Side-chain substitutions in a minibinder against an unannotated Actinomycetes protein

The target, an unannotated protein from an Actinomycetes bacterium (possibly a single domain), had the sequence: MGNVYGPRQRSEDGVVAAFVDALSHGRAPIVHGNGKQTRDFVYIDDVIDALARSLDRAGGLVINVGTGTATSIADLWAIMAGAAAPVPRTSASRPNDIARIALSPVRARIQLGWSPFTTLEKGLATLR

The starting minibinder, of 72 residues, was: DDRILRRLNDEEMDRMMKREIKQLGKMIKFLEQALENMDPQHADRTRKVLKRVKKRKERVERILKIRRERRA

Folding the sequences together gives this model.
């Protein structure tokens, strides 16, 4: 599955939750490396929907759930914080940090009739 | 030889069932973690999906056990 995000996640649960925490406290977040690494952010309700549909079919389970969109960590912050946002603080790249993650939704679409119905902008708005 | 082909097919089916059990376990862990952080008002669908995943895992485990016992 991609990087799942949703309401009421704790800051240690992932970068989206950490950025929500930084915004709520008026702080600049910490970004490891240059922030150009990308992830596939998929809204939690869409993931749960994919799991439900997978259970309804007779074949094997579909577990590779994502949007197919690569969003950089820097762009994620810009989307969440807007134009007046503080510049993130940088720290060293983490060992073995994956530079790019995007998971094609094609298998889930074909096998389940599923798509990532929640846009990143709409999904992030629910966290406010 | 039909016996050899049947044995290979049985082994393949068992491997598929073991993979499904593992994936269902991963789904259970994900859903339980999601529920910890969910607004109770928003959690009903997630609880229903979790119950269904658990039931399916138990059923697949039982079938696999029976299949292996019949060949022992």
């Amino acid at each position: 599955m991609g990087n799942v995000y949703g309401p009421r996640q704790r800051s240690e649960d992932g970068v989206v939750a950490a950025f929500v925490d930084a915004l709520s406290h008026g702080r600049a977040p910490i970004v490891h490396g240059n922030g150009k690494q990308t992830r596939d952010f998929v809204y939690i309700d869409d993931v749960i929907d994919a799991l439900a549909r997978s259970l309804d079919r007779a074949g094997g389970l579909v577990i590779n759930v994502g949007t197919g969109t690569a969003t950089s960590i820097a762009d994620l912050w810009a989307i969440m914080a807007g134009a007046a946002a503080p510049v993130p603080r940088t720290s060293a790249s983490r060992p073995n940090d994956i530079a790019r993650i995007a998971l094609s939704p094609v298998r889930a679409r074909i096998q389940l009739g599923w798509s990532p119905f929640t846009t990143l902008e709409k999904g992030l708005a629910t966290l406010r | 030889d039909d016996r050899i082909l049947r044995r290979l097919n049985d082994e393949e089916m068992d491997r598929m069932m073991k993979r499904e059990i593992k994936q269902l376990g991963k789904m259970i862990k994900f859903l339980e973690q999601a529920l910890e952080n969910m607004d109770p008002q928003h959690a009903d669908r997630t609880r229903k999906v979790l119950k269904r995943v658990k039931k399916r895992k138990e059923r697949v485990e039982r079938i696999l056990k029976i299949r292996r016992e019949r060949r022992a």

The site was largely hydrophobic, comprising target Ile44, Val47, Ile48, Leu51, Ala52 and Leu55 on a helical stretch, Val4 on a strand, and Leu61 and Ile63 on a loop. Target Arg8, Asp49 and Asp56 supplied charges. The binder met this surface with two helices joined by a loop.

Each variant was made from the best design so far, termed the reference, and compared with it. All structures and binding effects came from computation rather than measurement.

1. By the model's reckoning, the Arg45Gln variant bound about as well as the reference. On the binder's second helix, glutamine gave up a salt bridge to target Asp49 and lay against target Ile48 instead, suggesting that the charge pair was dispensable.

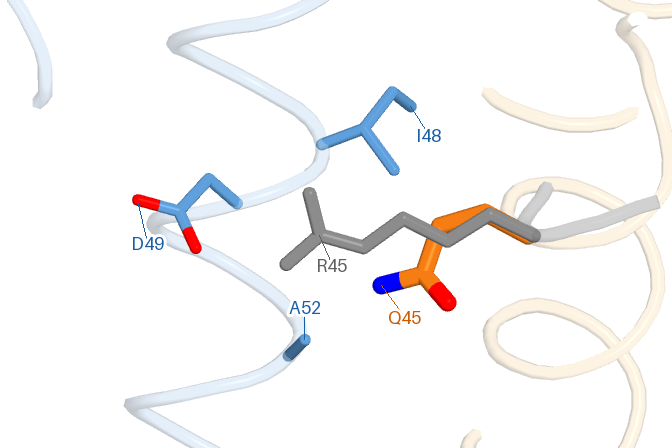
Arg45Gln with target Ile48, Asp49 and Ala52; the old side chain is gray, the new one orange and target residues blue. The close-ups each come from a single predicted structure, whose polar contacts are dashed; a bond that most other predictions lack is treated as absent in the text.

2. Arg56Leu left the design a far weaker binder in prediction. This second-helix arginine had hydrogen-bonded to the backbone of target Gly59 and rested against target Leu61. Leucine's side chain cannot donate such a bond, a plausible cause, although the variant could not be placed reliably on the target.

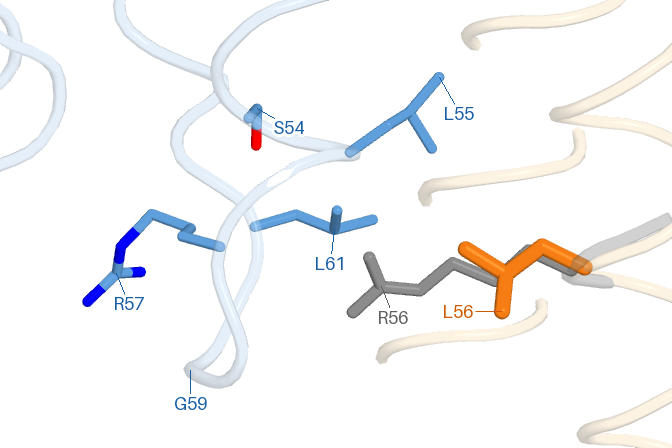
Arg56Leu overlaid on the reference pose, with target Gly59 and Leu61.

3. For Leu24Phe with Phe30Asp, far weaker binding was computed, and no dependable complex emerged. On the first helix, Leu24 had contacted target Leu61, while Phe30 had nestled among target Val4, Ile44, Val47, Ile48 and Leu51. Burying a carboxylate there should be costly, but its effect was not separated from that of enlarging residue 24.

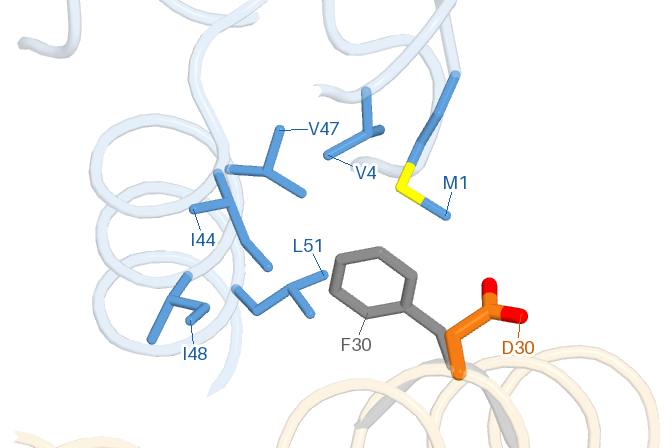
Phe30Asp overlaid on the reference pose, among target Val4, Ile44, Val47, Ile48 and Leu51.

4. In terms of predicted binding, Arg56Trp made the design far inferior to the reference, with no trustworthy binding geometry. Since neither an aliphatic nor an aromatic residue could replace it, arginine probably mattered for its flexible reach and its hydrogen bonding to the target backbone.

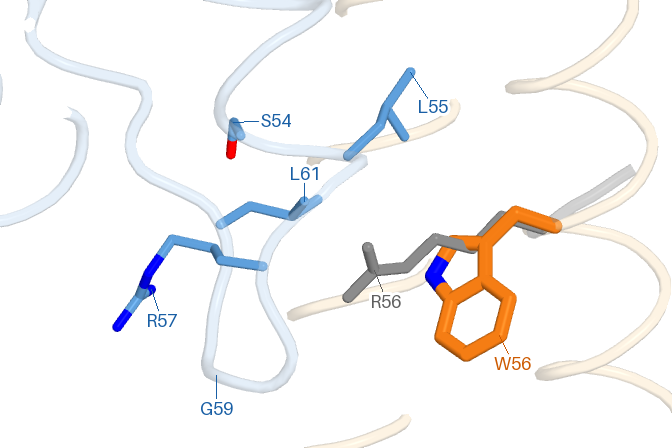
Arg56Trp overlaid on the reference pose, with target Leu55, Gly59 and Leu61.

5. Put simply, Met38Asn made the modelled binder stick less tightly. The loop methionine had only grazed target Ile48, and asparagine kept no persistent contact, although binder His42 gained a hydrogen bond to target Asp45. These contacts did not readily explain the decline.

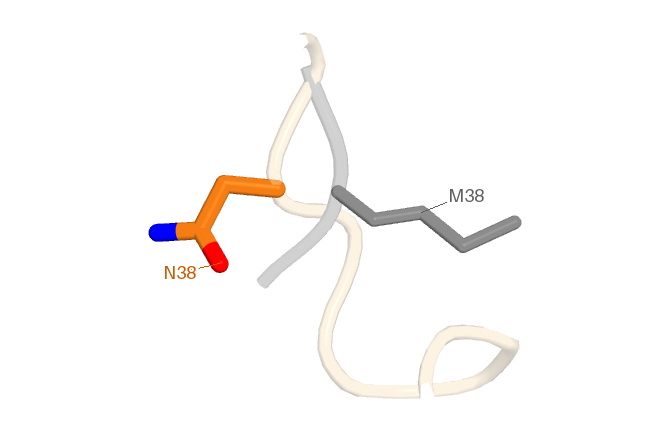
Met38Asn, with the earlier binder overlaid on the variant's pose.

6. What Arg45Leu produced was essentially unaltered predicted binding. Like glutamine, leucine traded the salt bridge with target Asp49 for contact with target Ile48. The position thus accepted charged, neutral polar and hydrophobic side chains.

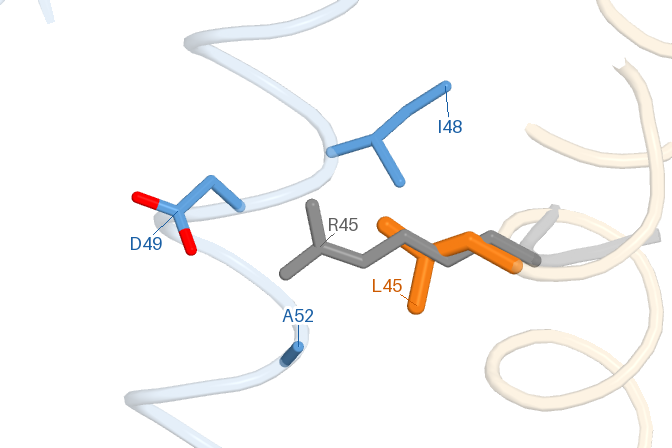
Arg45Leu with target Ile48, Asp49 and Ala52.

7. By the model's reckoning, the variant combining Asn37Trp and Asp39Trp was a stronger binder, and it became the reference. Ending the first helix, Trp37 kept a backbone hydrogen bond and packing with target Arg8 while also reaching target Gln9 and Ile44. In the loop, Trp39 met target Arg8, where aspartate had made no lasting contact, and binder Met38 gained a backbone hydrogen bond to the same arginine. Indole rings suit both arginine and aliphatic surfaces, but neither substitution was tested alone.

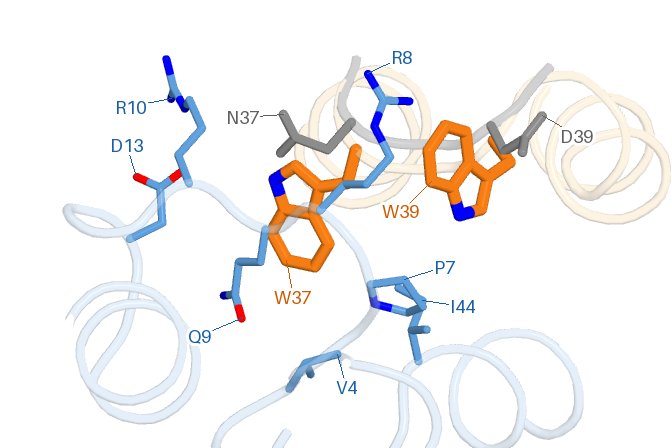
Asn37Trp and Asp39Trp with target Pro7, Arg8, Gln9, Asp13 and Ile44.

8. Arg52Ile left the design about as good a binder in prediction. On the second helix, isoleucine preserved contact with target Leu55 but lost the salt bridge to target Asp56. Binder Trp37 gained hydrogen bonds while some first-helix packing lapsed, so gains may have offset losses.

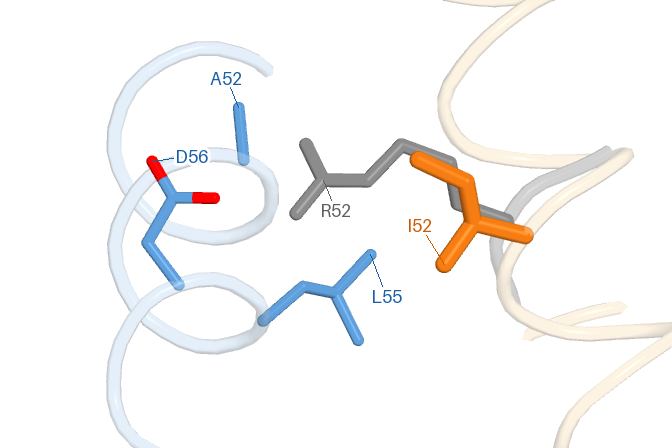
Arg52Ile with target Ala52, Leu55 and Asp56.

9. For Glu36Tyr, computed binding was essentially unchanged. Late in the first helix, glutamate had merely brushed target Arg10, and tyrosine likewise skimmed target Arg8. The position appeared too peripheral for a ring to help.

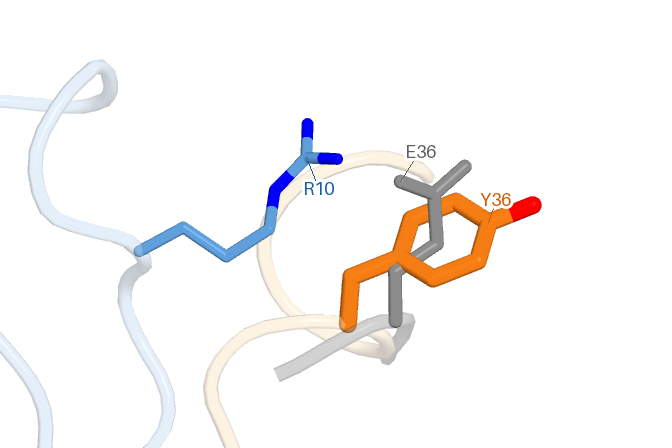
Glu36Tyr with target Arg10.

10. In predicted binding, Val49Ala put the design roughly on par with the reference. The second-helix valine had rested on target Ala52, whereas alanine scarcely reached target Leu55. Binder Trp37 meanwhile exchanged some packing for hydrogen bonds to target Arg8 and Asp13, possibly compensating.

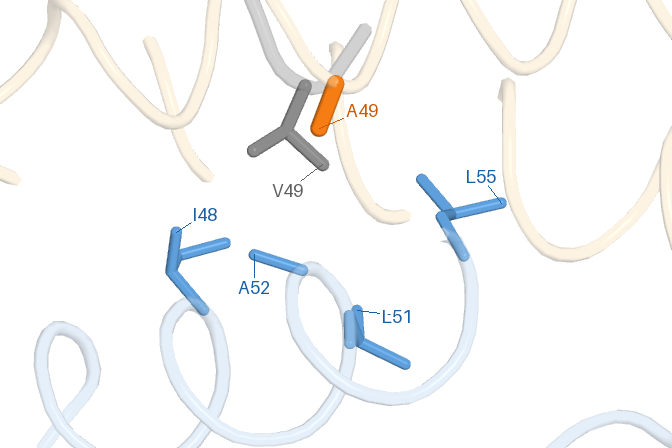
Val49Ala with target Ile48, Leu51, Ala52 and Leu55.

11. Trp39Ile made the modelled binder stick much as before. Isoleucine still lay against target Arg8, although binder Met38 lost its backbone hydrogen bond there. An aromatic ring thus seemed unnecessary at this loop position, but the reference retained tryptophan.

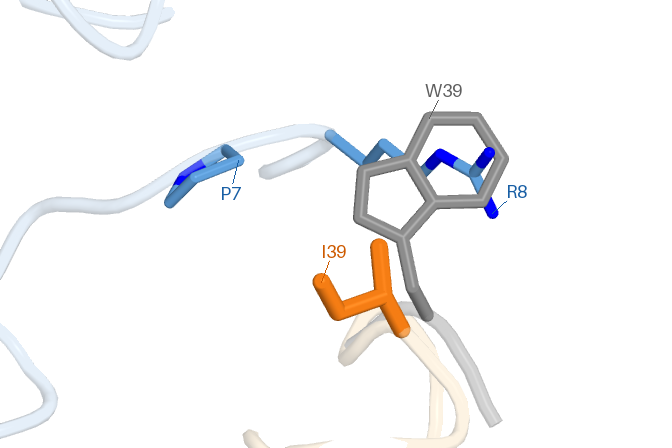
Trp39Ile with target Pro7 and Arg8.

12. What Leu31Tyr and Arg52Lys together produced was far weaker predicted binding, without a credible bound arrangement. First-helix Leu31 had contacted target Leu51, and binder Arg52 had paired with target Asp56. Because position 52 had tolerated isoleucine, crowding by the larger, more polar tyrosine was the likelier cause, though it was not isolated.

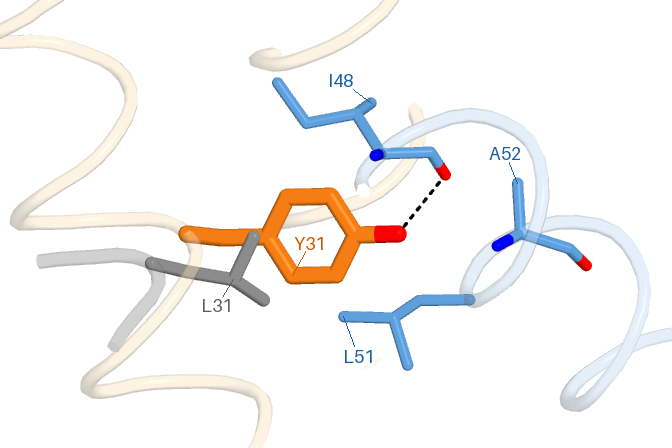
Leu31Tyr with target Ile48, Leu51 and Ala52.

13. The model rated the His42Arg variant a stronger binder, and it became the reference. Neither loop residue contacted the target consistently, so the benefit was presumably indirect. Binder Met27 gained contact with target Leu55, binder Ala34 met target Ile44 as binder Phe30 left it, and binder Trp37 replaced packing against target Arg8 with a hydrogen bond between their backbones.

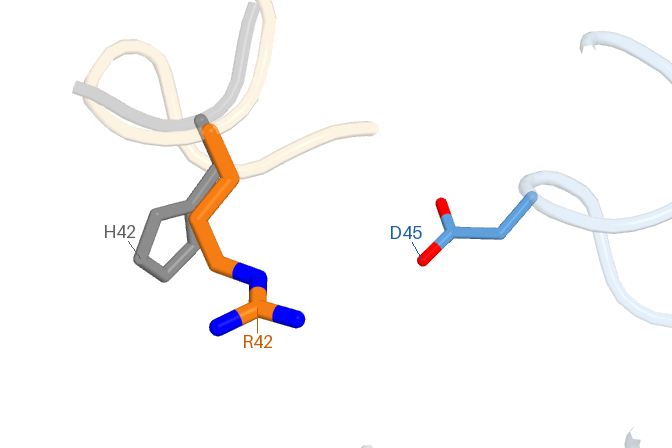
His42Arg with target Asp45.

14. Gln23Glu left the design a weaker binder in prediction. The first-helix glutamine had lain against target Ile63, whereas glutamate only skirted it and target Leu61. Binder Met27 also lost contact with target Leu55. A charge may have been harder to accommodate than an amide beside this hydrophobic patch, at least in this background.

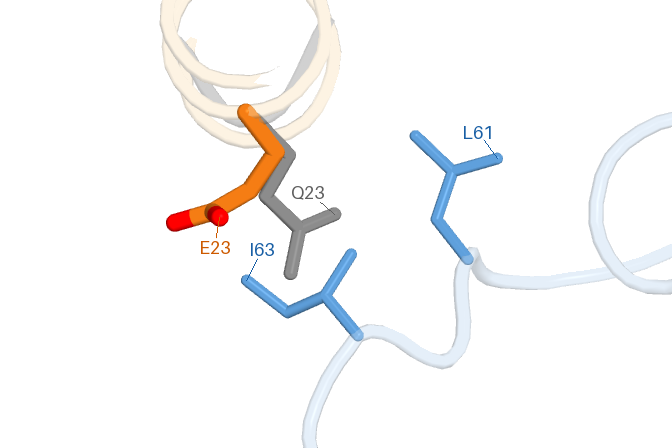
Gln23Glu with target Leu61 and Ile63.

15. For Val53Ala, tighter binding was computed, and the substitution was carried forward. Alanine kept the second-helix contact with target Leu55. Binder Gln23 and Arg56 gained hydrogen bonds to the backbones of target Leu61 and Arg57, respectively, and binder Lys26 replaced Met27 against target Ile63. The smaller side chain may have let both helices settle closer to the target loop.

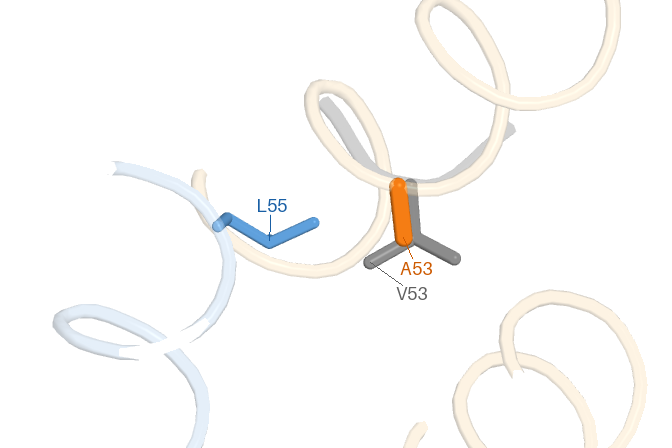
Val53Ala with target Leu55.

16. In terms of predicted binding, Arg19Lys with Pro40Leu made the design inferior to the reference. First-helix position 19 had no stable target contact before or after. Loop Pro40 had touched target Arg8, but leucine did not, and binder Trp37 lost its backbone-to-backbone bond with that arginine. Proline's rigidity may have organised the loop, although the substitutions were not separated.

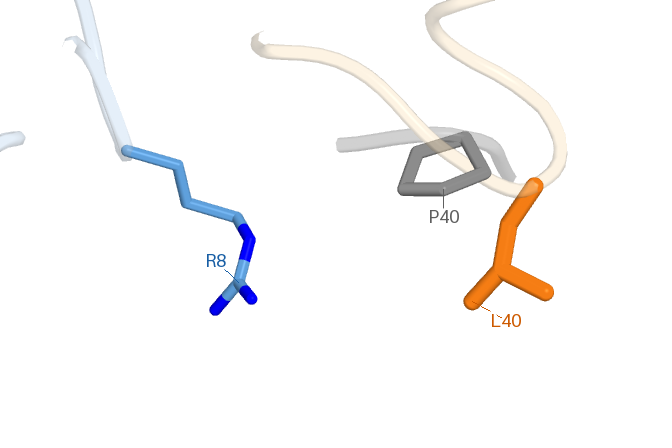
Pro40Leu with target Arg8.

17. Asn9Tyr made the modelled binder hold about as tightly as before. Early in the first helix, neither side chain engaged the target steadily, so the ring apparently had nothing to bind.

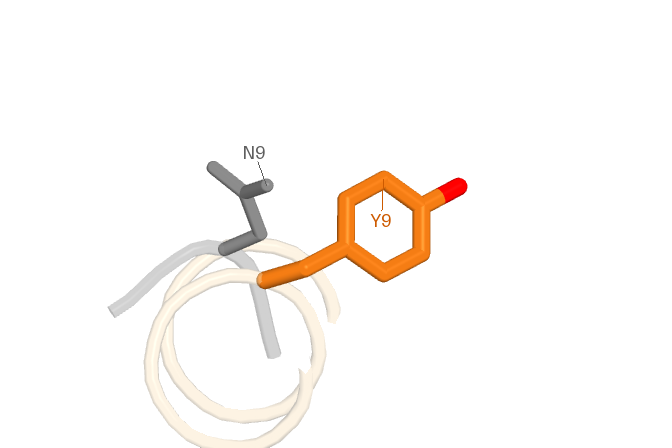
Asn9Tyr in the binder.

18. What Gln23Glu and Ile63Arg together produced was nearly unaltered predicted binding. Glutamate retained contact with target Ile63 but lost the packing and hydrogen bond at target Leu61. The binder's own position 63, on the second helix, made no sustained contact with either side chain. Glutamate's earlier penalty might have been offset by the added positive charge or by the Ala53 background; the contacts did not resolve this.

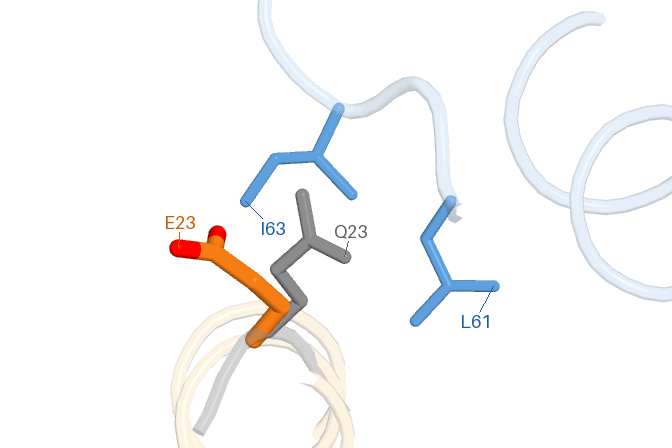
Gln23Glu beside target Leu61 and Ile63.

The best design overall was variant 15, which carried Asn37Trp, Asp39Trp, His42Arg and Val53Ala and was predicted to bind far better than the starting design. Its sequence was: DDRILRRLNDEEMDRMMKREIKQLGKMIKFLEQALEWMWPQRADRTRKVLKRAKKRKERVERILKIRRERRA

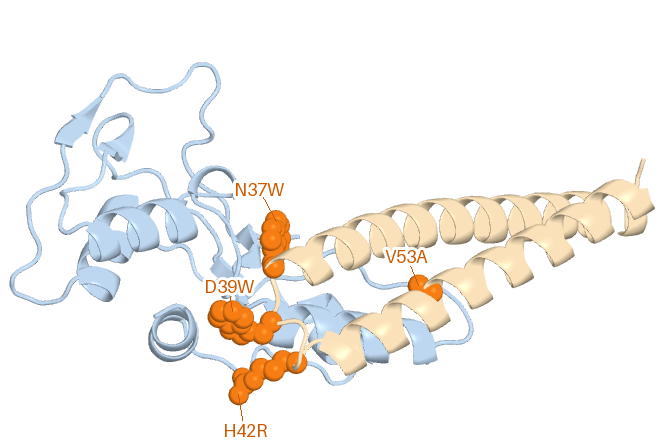
The final complex, with the target pale blue, the binder pale orange and side chains differing from the start as orange spheres.

In this confidently modelled complex, the predictions favored a hydrophobic centre flanked by hydrogen bonds to the target backbone. Binder Leu24, Met27, Phe30 and Leu31 covered the nonpolar surface around target Val47, Leu51, Leu55 and Leu61, and a small alanine was preferred to valine at binder position 53. On one flank, the target loop favored arginine at binder position 56 and, less consistently, neutral glutamine at 23. On the other, the region around target Arg8 favored tryptophan at binder position 37 together with a bulky hydrophobic residue at 39, supported by Met38, probably Pro40 and, indirectly, Arg42.

The salt bridges from binder positions 45 and 52 were individually replaceable, and aromatic rings at 9 or 36 added nothing evident. The predictions argued most strongly against hydrophobic replacement of binder Arg56 and, on the evidence of paired substitutions only, against a charge at position 30 or a larger polar ring at 31.